Substitutions in a minibinder against a CBM6 domain-containing protein

The target is a CBM6 domain-containing protein from a Myxococcales bacterium, possibly a single domain of it. Its site consists mostly of beta strands, with a few loop residues.

Target sequence: MATKANFEVIWFYQHLGDNEGDLPTNAQWEGDATSERVFHIEGRPTGTGYITLQVYDVEQNDHQIKINGRFLPGYDIRPSGTKTWATWTDVIEHDVLRQGRNTIQIVRNRSDHDNFIIDNVIVHWKEQG

Starting binder, 78 residues: RRRREDVEEFIEDLIEFARDIIEKIKEGLLNPRKRNEGFRALLIIIRALYEQFDVFRNDDDLRQELRELIAAYIRLRR

Structure prediction before any mutation:
Amino acid sequence: MATKANFEVIWFYQHLGDNEGDLPTNAQWEGDATSERVFHIEGRPTGTGYITLQVYDVEQNDHQIKINGRFLPGYDIRPSGTKTWATWTDVIEHDVLRQGRNTIQIVRNRSDHDNFIIDNVIVHWKEQG
Amino acid sequence: RRRREDVEEFIEDLIEFARDIIEKIKEGLLNPRKRNEGFRALLIIIRALYEQFDVFRNDDDLRQELRELIAAYIRLRR
């Protein structure tokens, strides 16, 4: 059965952390978690998807990615370095993405005092139909 | 970490995805909003591929694939 690739770009540009003043920025302060964003998948997602994230000033591990209300397992957003941008890609395991409405949110590790920016996030997948 | 166990397959999947976006842009299959998002996605994914995977330093075939992808991306920006 033929599949086709697709993608969505979610532009957050949001500041997560425990203290807004710890990272001077024009990004929207959100504290512990980004706003929850919605994207739509027309076909039926098959196999593994991917998420690519632009991040700034990530100094600690274990910040989490939540899709459709569930945290992606086993992997965190890696540190980018102090006052440094980085771009990371991670796997979205099968059965996480759904046909129709999907949600995405980034949630900081509340055990740390890390302040960082999450900018563009790209979700890409293969679908049938 | 579990997500990095198949680094070569992971890289090949991302390259294939990027090539698919390029083809859709070349074929005029994306509306203007999606086309603009496609260019943004391409740049970001190519950067992720180039900067984060030491395997490119030691794998001539993957380096060639990345070079071809970047060349295709640059040609599209015209």
């Amino acid at each position: 059965m033929a599949t086709k690739a697709n993608f969505e770009v979610i532009w957050f540009y949001q500041h997560l952390g425990d203290n807004e003043g710890d990272l001077p920025t024009n990004a929207q302060w959100e504290g512990d978690a980004t706003s929850e964003r919605v994207f739509h998948i027309e076909g039926r997602p098959t196999g593994t998807g991917y998420i690519t994230l632009q991040v700034y000033d990530v100094e600690q591990n274990d910040h989490q990615i939540k899709i459709n209300g569930r945290f992606l397992p086993g992997y965190d957003i890696r540190p980018s370095g102090t006052k440094t941008w980085a771009t990371w890609t991670d796997v979205i395991e099968h059965d996480v993405l759904r046909q129709g409405r999907n949600t995405i949110q980034i949630v900081r590790n509340r055990s740390d005092h890390d302040n960082f920016i999450i900018d563009n996030v790209i979700v890409h997948w293969k679908e049938q139909g | 970490r579990r997500r990095r166990e198949d680094v070569e397959e992971f890289i090949e999947d991302l390259i294939e995805f990027a090539r698919d976006i390029i083809e859709k842009i070349k074929e005029g299959l994306l509306n203007p909003r999606k086309r603009n998002e496609g260019f943004r996605a391409l740049l970001i994914i190519i950067r992720a591929l180039y900067e984060q995977f030491d395997v490119f330093r030691n794998d001539d075939d993957l380096r060639q694939e990345l070079r071809e992808l970047i060349a295709a991306y640059i040609r599209l920006r015209r």

The binder's first helix lies against target A5, F7, Y50 and K126, and its second crosses target F7, E8, I122, Q54 and T87. All structures and binding effects here come from computation, not measurement. Each variant is made from the best binder so far, the incumbent, and compared with it. Substitutions are always in the binder.

What do R2Y and A48V do, when loop residue R2 has no stable target contact and A48, in the second helix, rests on target T87? Predicted binding is improved, and this variant becomes the incumbent. Y2 finds no lasting partner and V48 only grazes target T87 and T89, while binder D13 gains a salt bridge to target K126 and binder I45 meets target H124. Other contacts are lost, and neither substitution can be credited alone.

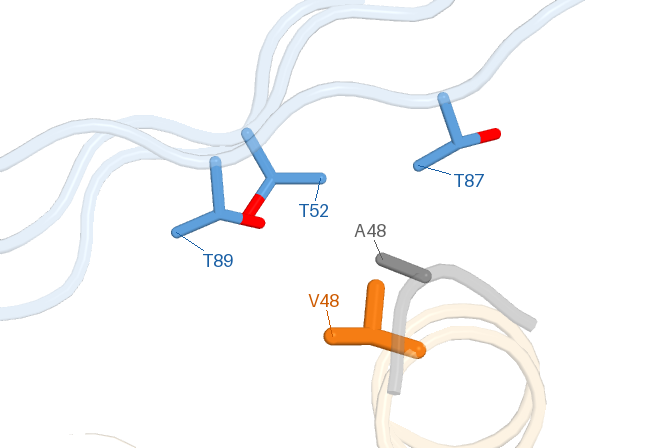
A48V, with the old side chain gray, the new one orange, and target T52, T87 and T89 blue. Throughout, dashed lines are the polar contacts of just the one model drawn; only those that persist from model to model count as bonds in the text.

What about R1V with Y2H, at loop positions with no persistent hold on the target? Predicted binding is essentially unchanged, so the incumbent stays. The new residues also remain unengaged, which probably explains the result.

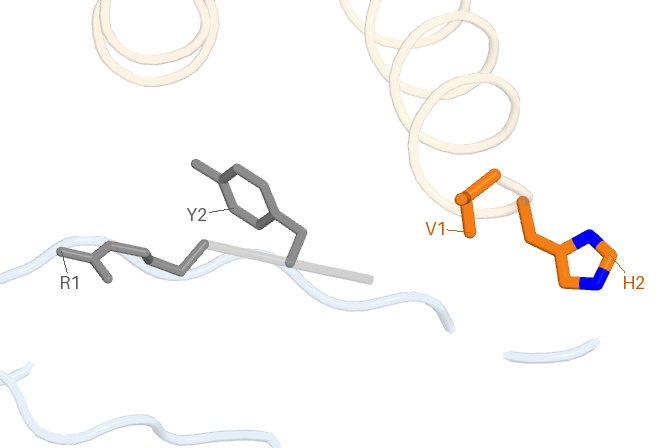
R1V and Y2H, with the old binder overlaid on the new pose and no target residue near enough to draw.

How does E9D with V48K fare, where E9 in the first helix brushes target Y50 and V48 brushes target T87 and T89? Predicted affinity holds about level, and neither is kept. The binder shifts: D9 loses contact, K48 grazes Y50, and binder D13 gives up its hydrogen bond to Y50 while binder K24 gains one to target N6. Gains and losses may cancel.

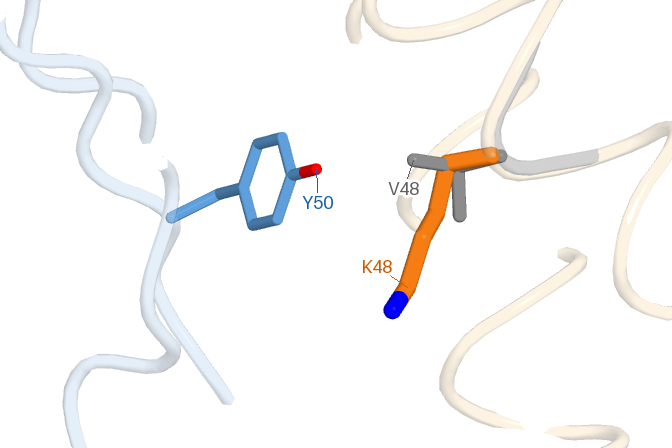
V48K near target Y50, with the old binder overlaid on the new pose.

What follows from R40P and A41P in the second helix, where R40 lies against target W11 and A41 against target F7 and I122? Predicted affinity falls sharply, and the pair is discarded. No reliable bound arrangement emerges. Proline lacks the backbone hydrogen that helical bonding needs, so two in a row probably distort this helix.

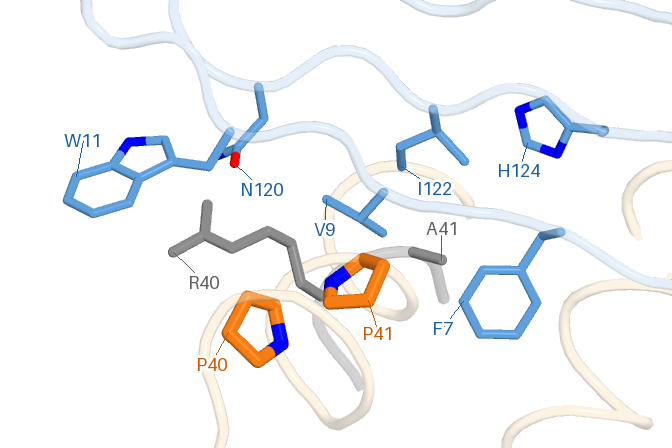
R40P and A41P with target F7, W11 and I122.

What if A41L alone changes that contact with target F7 and I122? Predicted binding is greatly reduced, so alanine stays. The binder can no longer be placed with confidence. The helix probably sits so close to the strands here that leucine has no room, however suitable its nonpolar character.

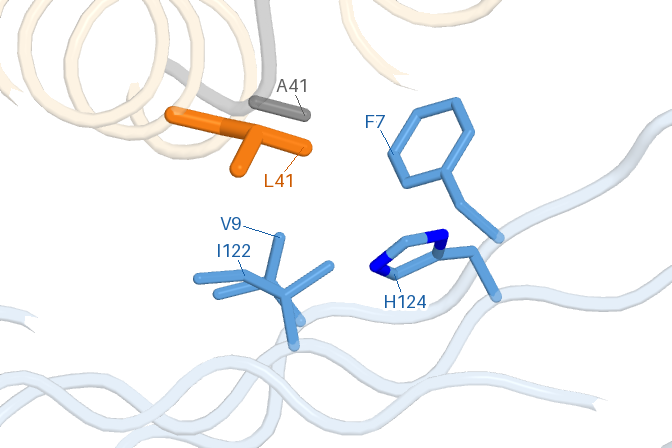
A41L among target F7, V9, I122 and H124.

What does K34D do to a second-helix lysine that leans on target F7, hydrogen bonds to its backbone and forms a salt bridge with target E8? It brings a large fall in predicted affinity and is dropped. The binder's position becomes uncertain. Aspartate cannot donate that hydrogen bond, and its negative charge likely repels E8.

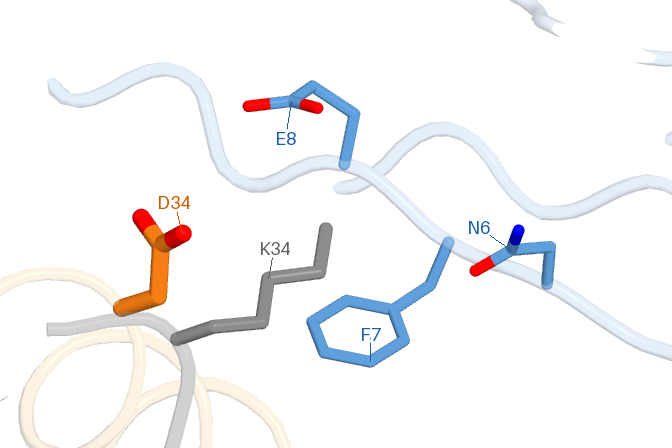
K34D beside target N6, F7 and E8.

How about K34R at the same lysine, together with E51M at a second-helix residue that skims target T87? Predicted affinity rises, and both enter the incumbent. R34 keeps the lysine's contacts and adds a hydrogen bond to target N6, while M51 still only skims T87. Arginine's broad, positive head plausibly serves several partners at once, though this variant does not separate the substitutions.

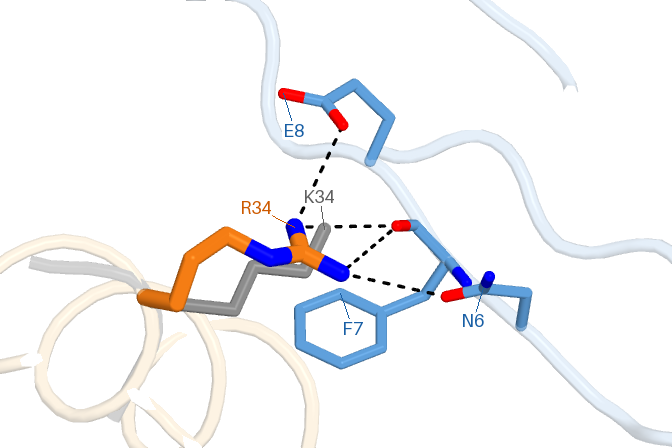
K34R beside target N6, F7 and E8.

What comes of R40K and R47A, when R40 lightly touches target W11, N120 and their neighbours, and R47 hydrogen bonds to and rests on target T87? Predicted binding is reduced, and the incumbent stands. K40 gains a hydrogen bond to N120, but A47 loses touch with the target. That loss may outweigh the gain, although either substitution could be responsible.

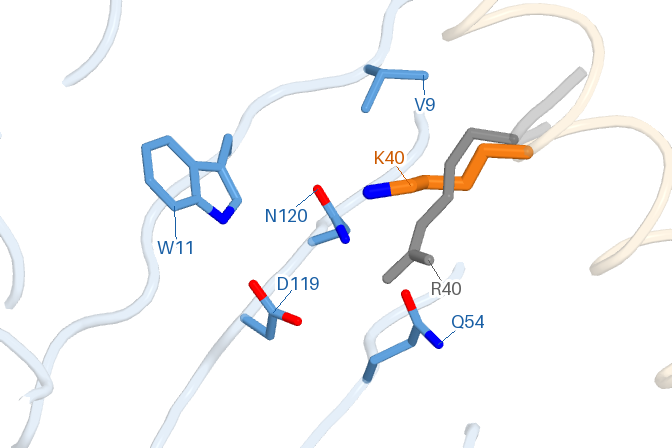
R40K with target W11, Q54, D119 and N120.

How does F17M affect a first-helix position whose ring nestles among target A5, Y50, H124, W125 and K126? Predicted affinity falls, so F17 remains. Methionine reaches the same residues, and the contacts alone do not explain the drop. A flat, rigid ring may fill this surface better than a flexible chain.

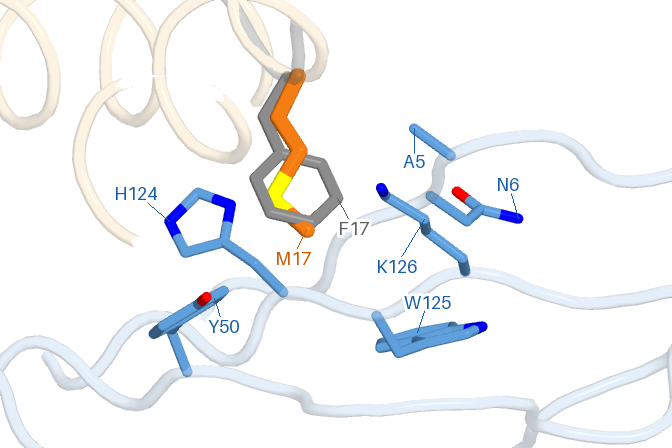
F17M among target A5, Y50, H124, W125 and K126.

And if F17M comes with R34K, replacing the arginine that engages target N6, F7 and E8? Predicted binding is greatly reduced, and neither is retained. M17 now misses target A5 and K126, and K34 lacks the hydrogen bond to N6. Because the fall exceeds that for F17M alone, arginine at 34 appears to contribute in its own right.

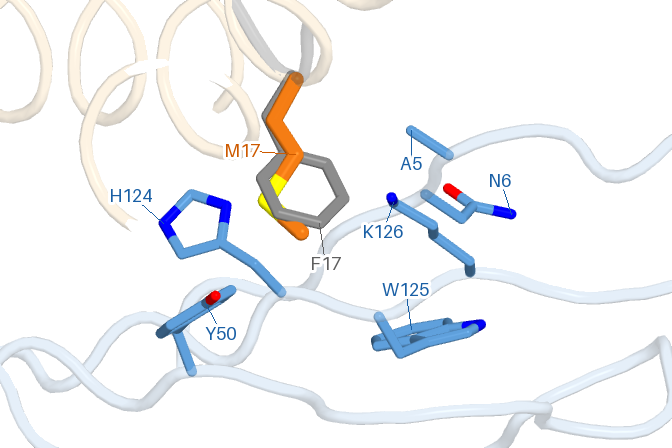
F17M in the paired variant, with target A5, N6, Y50, H124 and K126.

What happens with I44Q, where the second-helix isoleucine sits against target T52, Q54 and I122? Predicted binding is improved, giving a new incumbent. Q44 preserves that packing, reaches target T87, and hydrogen bonds to T52, Q54 and the backbone of target L53 and N120. This patch is largely polar, so an amide probably satisfies groups that isoleucine could only cover. Nearby, binder V48 settles onto target T87 and W88, while binder R47 loses its hydrogen bond to T87.

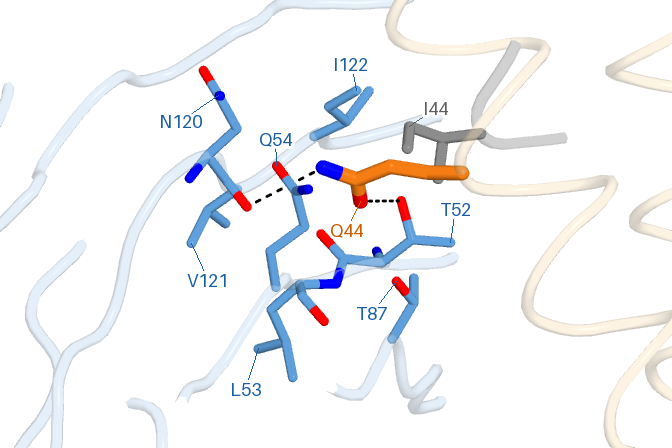
I44Q with target T52, L53, Q54, T87, N120 and I122.

What is the effect of K24Q, at a first-helix lysine that hydrogen bonds to the backbone of target A5? Predicted affinity scarcely moves, and K24 stays. Q24 merely brushes A5, suggesting that the lost bond contributes little, perhaps because water readily replaces it.

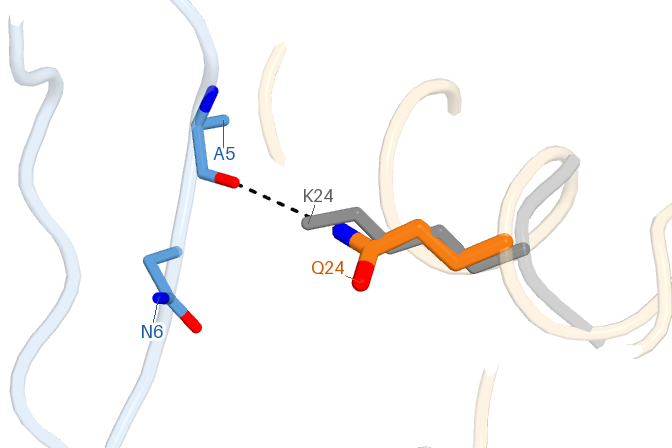
K24Q near target A5 and N6.

Where do F17S and G38T lead, given F17's packing around target Y50 and H124 and the light touch of second-helix G38 on target F7? Predicted affinity falls steeply, and both are set aside. There is no dependable model of the complex. Serine probably leaves the ring's space empty, and threonine may crowd F7, but their effects cannot be separated.

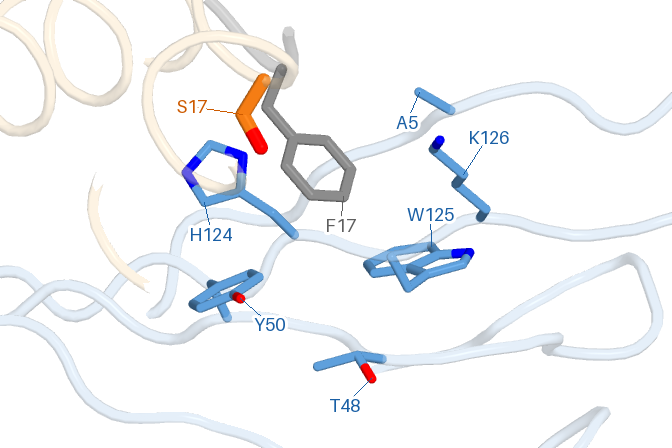
F17S overlaid on the earlier design's pose, with target A5, Y50, H124, W125 and K126.

What results from D13L and A41W, when first-helix D13 lies against and hydrogen bonds to target Y50, and A41 meets target F7 and I122? Predicted binding is greatly reduced, leaving the incumbent in place. How this variant would dock is unclear. Leucine cannot make the aspartate's hydrogen bond, and the earlier A41L result suggests that tryptophan's bulk could be enough to cause the fall.

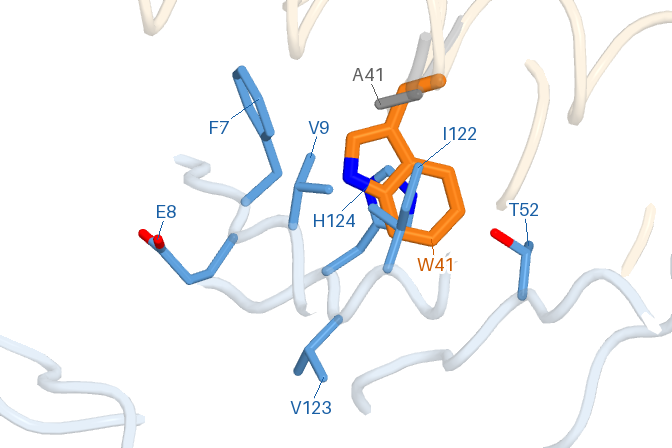
A41W overlaid on the earlier design's pose, with target F7, V9, I122 and H124.

How do L14I and F17L perform, with L14 resting on target Y50 and T89, and F17 a helical turn away by target Y50 and H124? Predicted affinity falls, and neither carries forward. I14 only grazes its partners, while L17 keeps Y50 and H124 but loses target A5, W125 and K126. Both replacements are hydrophobic, so shape and reach seem to matter here.

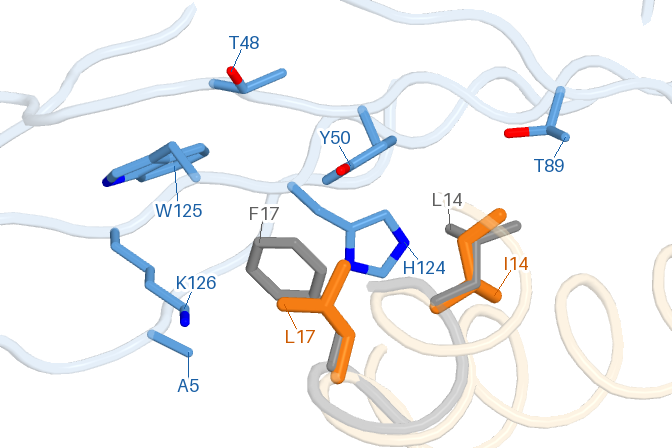
L14I and F17L with target A5, Y50, T89, H124, W125 and K126.

What of F10I and R47D, where first-helix F10 contacts target Y50 and T89, and R47 contacts target T87? Predicted binding is improved, and this variant takes over as incumbent. I10 lies against target Y50 and V91, and D47 stays on T87. Binder M51 now reaches target A86, while binder Q52 meets target W88 and hydrogen bonds to the T89 backbone. The smaller side chains may let the second helix settle closer, though neither substitution is tested alone.

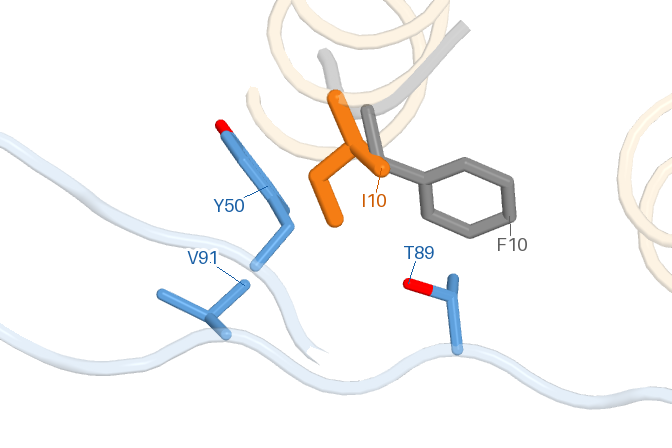
F10I with target Y50, T89 and V91.

What do Q52E and D59N bring, when Q52 has those contacts with target W88 and T89, and loop residue D59 has no regular partner? Predicted binding is about the same, so the incumbent is retained. E52 adds a salt bridge to target R78 and further hydrogen bonding to T89. However, binder L14 and V48 lose their packing against T89, and binder M51 against target A86, which may offset the gain. N59 remains unengaged.

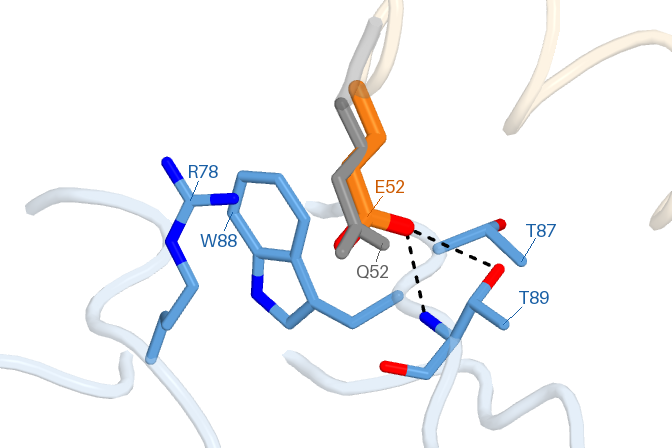
Q52E with target R78, T87, W88 and T89.

How does R19F turn out, at a first-helix position with no sustained target contact? Predicted affinity falls, and R19 is kept. F19 is equally unengaged, so the contacts offer no explanation. An effect on the binder's own fold or charge is possible.

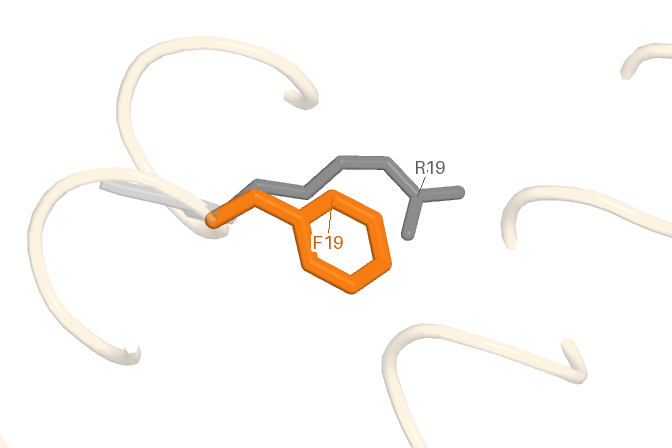
R19F, with no target residue near enough to draw.

The best design overall carries R2Y, F10I, K34R, I44Q, R47D, A48V and E51M. Its predicted binding is greatly improved over the start, and its interface is modelled with confidence.

Final binder: RYRREDVEEIIEDLIEFARDIIEKIKEGLLNPRRRNEGFRALLQIIDVLYMQFDVFRNDDDLRQELRELIAAYIRLRR

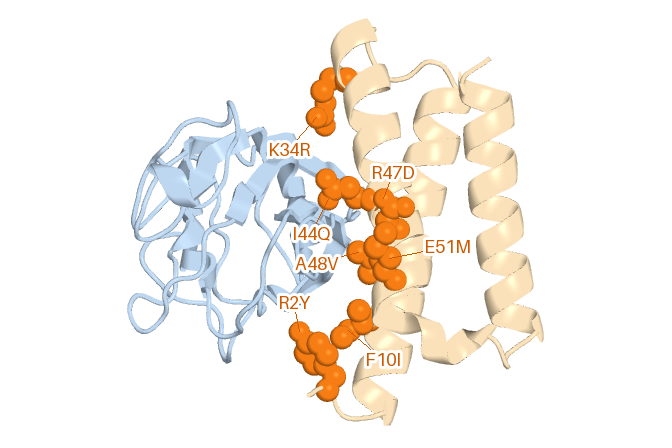
The final complex, with the target pale blue, the binder pale orange and side chains that differ from the start as orange spheres.

The predictions favor two helices laid closely across the target's strands. On the first, they favor phenylalanine at binder position 17 against target Y50, H124 and W125, accompanied by I10, D13 and L14 around Y50. On the second, they favor arginine at 34 for target N6, F7 and E8, a small alanine at 41 against target F7 and I122, and glutamine at 44 to hydrogen bond around target T52. Binder D47, V48, M51 and Q52 cover target A86 to T89, though their individual contributions are unresolved.

The predictions argue against negative charge at binder position 34, bulk at 41, prolines within the second helix and loss of the ring at 17. They also caution that an added salt bridge need not help when packing is lost elsewhere, and that a position outside the interface is not necessarily free to change.